# A nanobody interface on a bacterial Aha1-like domain

The binder covered a modelled surface of hydrophobic helical side chains, bordered by charged residues and polar loops. This surface belonged to a bacterial Activator of Hsp90 ATPase homologue 1/2-like C-terminal domain-containing protein. All structures and binding changes described here came from calculation, and none was measured in the laboratory.

Target sequence: MAKKLLTYEIDINASPEKVWHTMLDKETYEQWTAVFSAGSTYEGSWEEGAEIHFFDPDKSGMKAEIAENRLHEYISIKHLSMLQNGESVTGDEEWFPSYENYTFTKENDGTHLLVELEIPEEWAEMFDDMWPKGLQKVKELAES

Starting nanobody: EVQLVESGGGLVQAGGSLRLSCVASGITISTRILAWYRQPPGNERDWVATIMDEGTTYADSVKGRFTVSRDNAKNTLYLQMNSLEPEDTATYYCWDLNSNIWGQGTLVTVSS

Folding the sequences together gives this model.
Amino acid sequence: MAKKLLTYEIDINASPEKVWHTMLDKETYEQWTAVFSAGSTYEGSWEEGAEIHFFDPDKSGMKAEIAENRLHEYISIKHLSMLQNGESVTGDEEWFPSYENYTFTKENDGTHLLVELEIPEEWAEMFDDMWPKGLQKVKELAES
Amino acid sequence: EVQLVESGGGLVQAGGSLRLSCVASGITISTRILAWYRQPPGNERDWVATIMDEGTTYADSVKGRFTVSRDNAKNTLYLQMNSLEPEDTATYYCWDLNSNIWGQGTLVTVSS
């Protein structure tokens, strides 16, 4: 199965610092990701090189490593495996590692947020429908 | 272990209706991003519909005819298919995003 790079963008009337914290801090992270799946959260650190786990209430999700962290500008999440019951599982190795990258660019008094995702091509149409809704929630939280 | 088991497929005449079921185990469907896909004979799998906490969404080809829903007490995802057309003939799969687990599929054949 081939991977596809998807891009999503949104302009937000808030500083890059505000948008960064809205997107990554646990309380607001849980709010914007809840538009997809209630109870989505993470454990770990956003520091460069750190391990971080993203998961739902059933402890299903992804294990990742922070490949790059440039505060308030850019973060690169290197997804390494699926998680089941909080543990790494095998069977999806052909499309890992898979990167999820956020770019926060200052524009006038606001931020241009760019999201880049590597995912199986088969998921693309569904992601194109859902990701703009998540980003709209990020915008709403950051501007409030 | 996550398992998804589809049922309810069969032969139906154009204009008819079917309801597909997907029984889940190993996950609690109420909080999950779940989708229906379909694979027409000799073709790739195509996205049909998604259910997530924000609501439901549909591919353009099925809007107004198909409805996805879930029954949390039965841990079951449904696809109600109305006004079926021969182009809806496919094997239908349910899929859970966070586990990347697919069901075995259920065949729907729509005759003209």

Residues are numbered sequentially along each chain, not by an antibody scheme. Each variant made one edit to the working design, the best binder predicted up to that point, and was compared with it.

## The helical face and neighboring loops

I33G removed a CDR1 side chain that lay against target F36 and M130. The modelled interaction got weaker. Glycine made a backbone hydrogen bond with target F36, but this probably could not repay the lost hydrophobic packing, and binder M52 also slipped off F36.

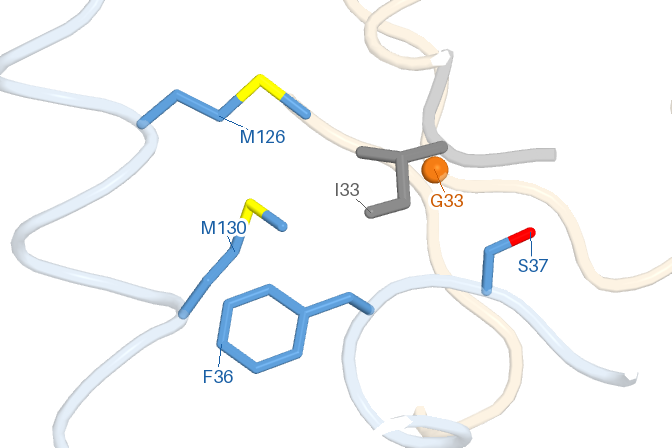
Binder edit I33G near target F36 and M130, with the old side chain gray, the new one orange and target residues blue. Throughout, dashed lines are the polar contacts of just the one model drawn; the text follows the consensus of the predictions, so the two can differ.

N98E replaced a CDR3 asparagine that hydrogen-bonded to target D56 and rested on S60. It was disfavored by the calculation. Glutamate bonded to target S37 instead, but brought a negative charge close to D56, a likely source of repulsion.

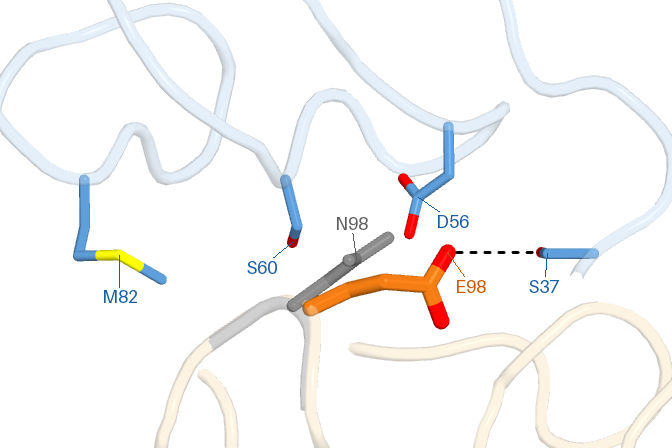
N98E with target S37, D56 and S60.

T57D changed a CDR2 threonine that touched and hydrogen-bonded to target D129. The edit was expected to enhance affinity and entered the working design. Aspartate formed a salt bridge with target K133, which apparently outweighed the like charge of nearby D129. Binder N98 also gained a hydrogen bond to target S37.

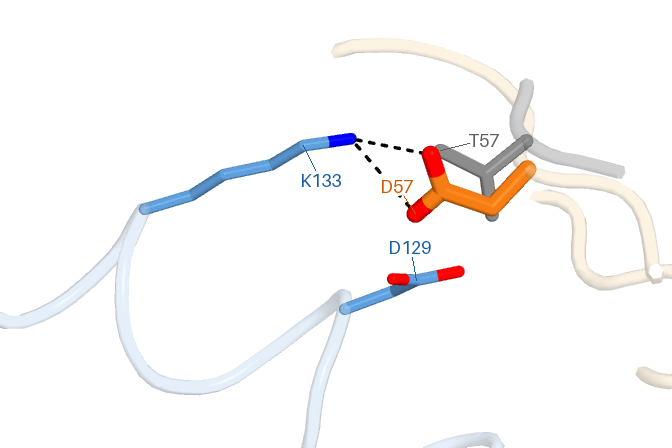
T57D with target D129 and K133.

## CDR1 between the loops and helices

Binder T31, which hydrogen-bonded to the backbone of target A38 and through its own backbone to S37, was changed in T31I. This variant was a poorer predicted binder. Isoleucine kept the S37 bond and reached target P57, but lost the A38 contacts, suggesting that a small hydroxyl side chain suited this loop better.

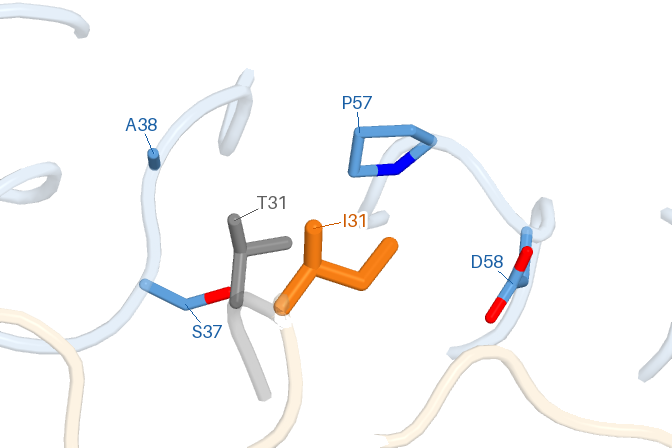
T31I with target S37, A38 and P57.

I33F put an aromatic ring where isoleucine met target F36, S37 and M130. It was predicted to be severely damaging. The ring reached target M126, while binder T50 lost contact with M126 and binder M52 with M130. Together with the glycine result, this suggested a space sized for a medium hydrophobic residue, where extra bulk displaced the neighbors.

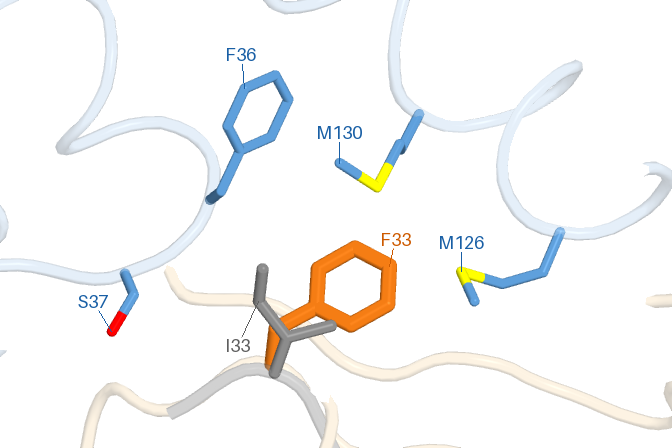
I33F with target F36, M126 and M130.

R32H exchanged an arginine that formed salt bridges with target D56 and D58 and a hydrogen bond with S60. The calculation favored it, and it joined D57 in the working design. Histidine hydrogen-bonded to both aspartates and lay against them. A compact ring may have fitted this acidic loop more closely than a long, flexible cation.

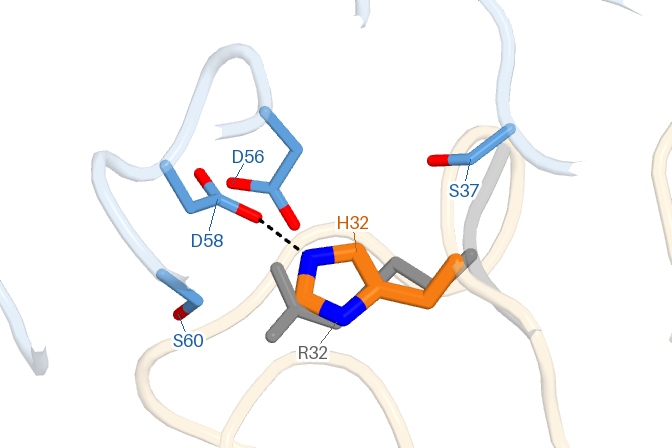
R32H with target D56, D58 and S60.

## CDR2 at the charged edge

D57Y substituted tyrosine for the binder aspartate that sat against target D129 and paired with K133. The result was a much poorer predicted binder. No reliable binding arrangement emerged, so its contacts could not be interpreted. Loss of the salt bridge and added bulk were both plausible causes.

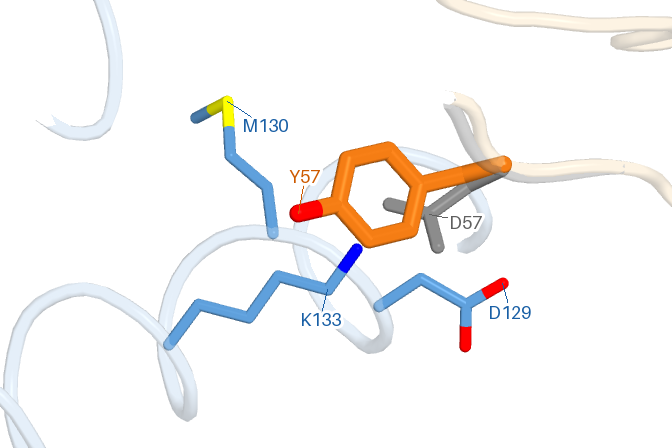
D57Y laid onto the earlier design's pose, with target D129, M130 and K133.

## CDR3 and the polar loops

By this stage, binder N98 hydrogen-bonded to target S37 and D56, and backbone to backbone with G61. The next variant, N98K, was expected to reduce affinity sharply. Lysine bonded to target S37 and S40 but made no salt bridge with D56, and the G61 bond disappeared. Its length probably disturbed the fit, since CDR2 also lost contacts with target F36 and K133.

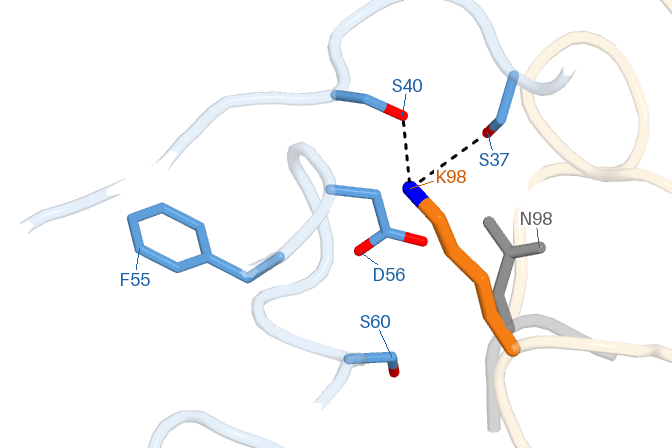
N98K with target S37, S40 and D56.

S99K lengthened a binder serine that touched target Q84 and bonded to it through the backbone. The edit was predicted to be tolerated without benefit and was not kept. Lysine retained that bond and added one to target S60, but CDR1 lost some contacts with target D56, P57 and D58, perhaps canceling the gain.

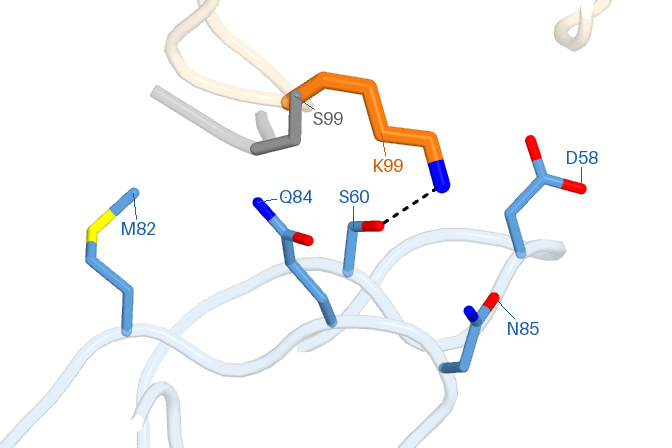
S99K with target D58, S60 and Q84.

S99G removed the same serine side chain from beside target Q84. The modelled interaction barely changed, and serine stayed. The backbone bond to Q84 survived, suggesting that the side chain contributed little.

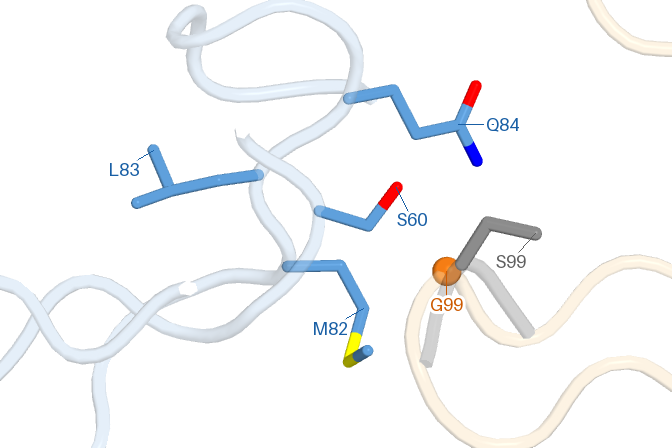
S99G with target M82 and Q84.

N98Q extended by one carbon the binder amide that linked target S37 and D56. The calculation disfavored it. Glutamine kept both hydrogen bonds but lost the backbone bond to target G61, and neighboring CDR3 residues left target M82 and Q84. Length therefore seemed to matter even with the chemistry conserved.

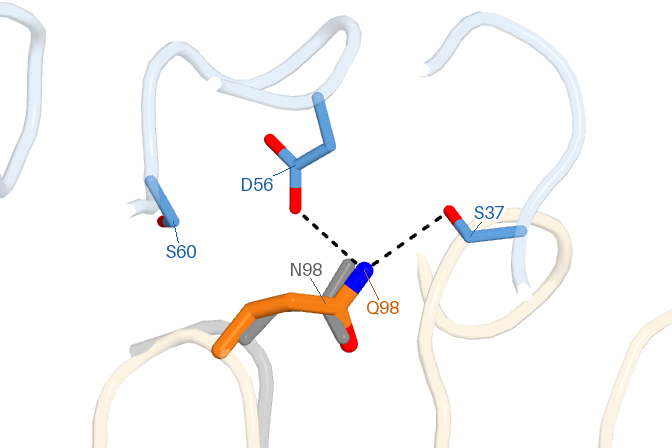
N98Q with target S37, D56 and S60.

N98F placed a ring at the same binder position, between target S37 and D56. The modelled interaction became far weaker. Phenylalanine touched target S37, D56 and S60 without any of asparagine's hydrogen bonds, probably covering polar groups that it could not satisfy.

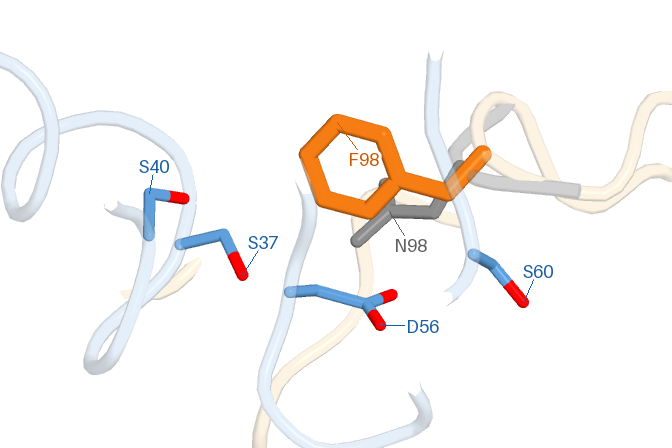
N98F with target S37, D56 and S60.

N98L swapped the asparagine bonded to target S37, D56 and G61 for a nonpolar residue of similar size. It was predicted to be strongly damaging. Leucine merely rested on target D56, so size alone appeared insufficient. All the substitutions here pointed to a need for a short, neutral, hydrogen-bonding side chain.

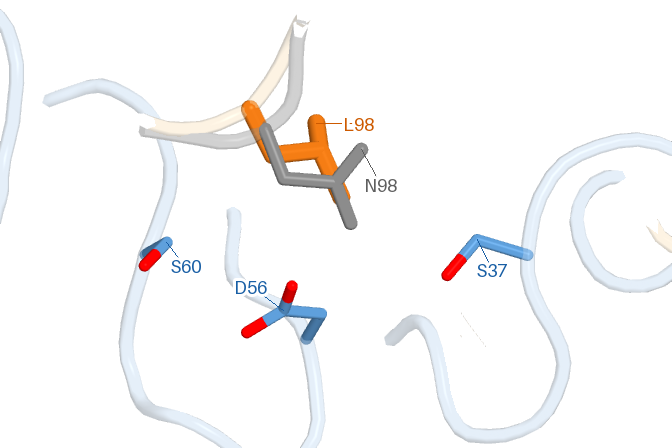
N98L with target S37 and D56.

I101V shortened a binder isoleucine that leaned on target Q84. Predicted affinity stayed about level, and the edit was not adopted. Valine only grazed Q84, implying that this contact carried little weight.

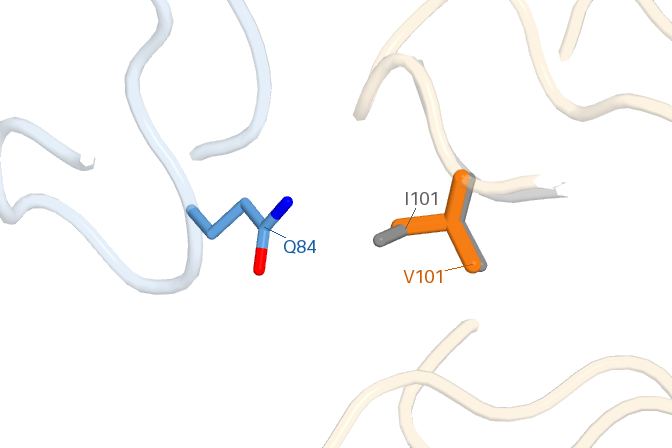
I101V with target Q84.

## The CDR2 and CDR3 margins

D53N neutralized a CDR2 aspartate that touched target A38 and shared a backbone hydrogen bond with F36. It was predicted to be advantageous and became part of the working design. Asparagine kept those contacts, settled against target S37 and hydrogen-bonded to the backbone of A34. The likely reason was that an amide can donate a hydrogen bond to a backbone carbonyl, which a carboxylate cannot.

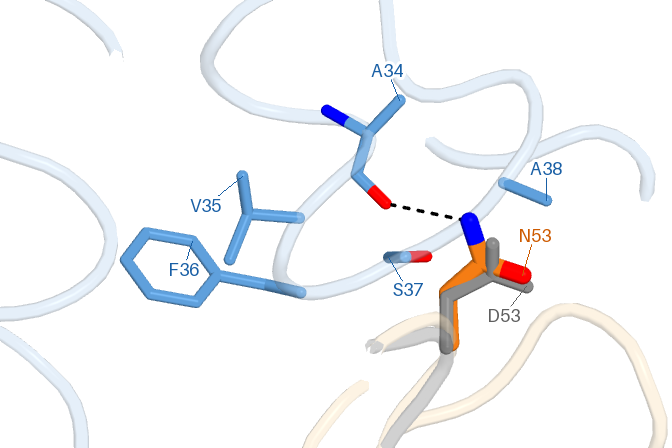
D53N with target A34, F36, S37 and A38.

S99N introduced an amide at the binder serine whose backbone bonded to target Q84. The calculation showed no clear preference, so serine remained. Asparagine added a hydrogen bond to target S60 and touched Q84, but small losses at binder L97, N98 and I101 may have offset this.

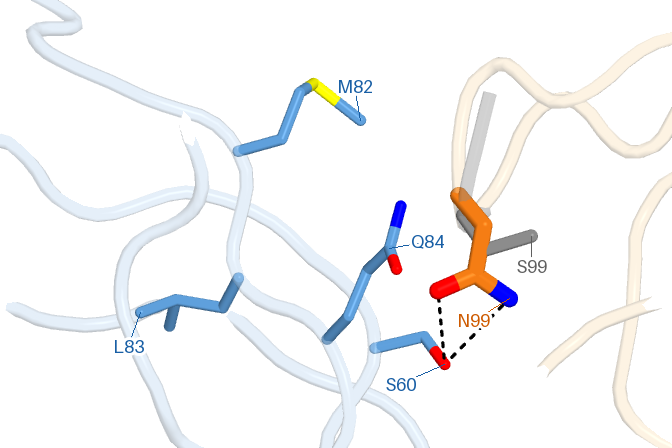
S99N with target S60 and Q84.

## The assembled interface

The best design overall carried R32H, D53N and T57D. It was a far better predicted binder than the starting nanobody, and its interface was modelled with confidence.

Final nanobody: EVQLVESGGGLVQAGGSLRLSCVASGITISTHILAWYRQPPGNERDWVATIMNEGTDYADSVKGRFTVSRDNAKNTLYLQMNSLEPEDTATYYCWDLNSNIWGQGTLVTVSS

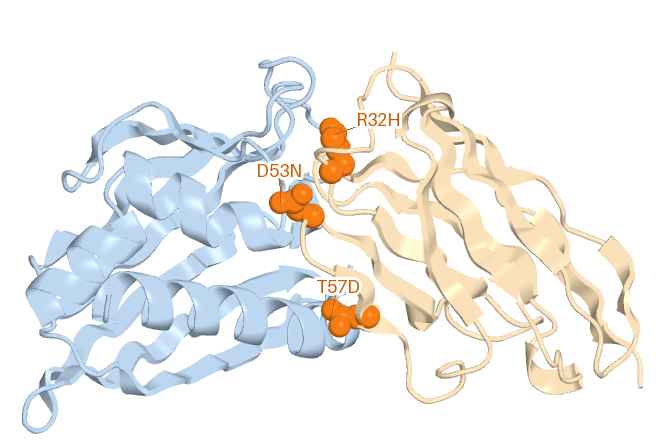
The final complex, with the target pale blue, the binder pale orange and side chains differing from the start as orange spheres.

On the helical face, the predictions favored a medium hydrophobic side chain at binder position 33, against target F36 and M130, over glycine or a bulky ring. Binder W47, M52, W95 and L97 covered more of this face, while binder Y37, R45 and W102 met target E122. These were never edited, so their importance was inferred from contacts alone.

Around that face, the predictions favored compact polar residues on the binder: threonine at 31 beside target A38, histidine at 32 against D56 and D58, asparagine at 53 for the A34 backbone, aspartate at 57 opposite K133, and asparagine at 98 between S37 and D56. Binder position 99 accepted varied side chains, and 101 tolerated shortening. The calculations argued against isoleucine at 31, tyrosine at 57, and any longer, charged or nonpolar replacement at 98.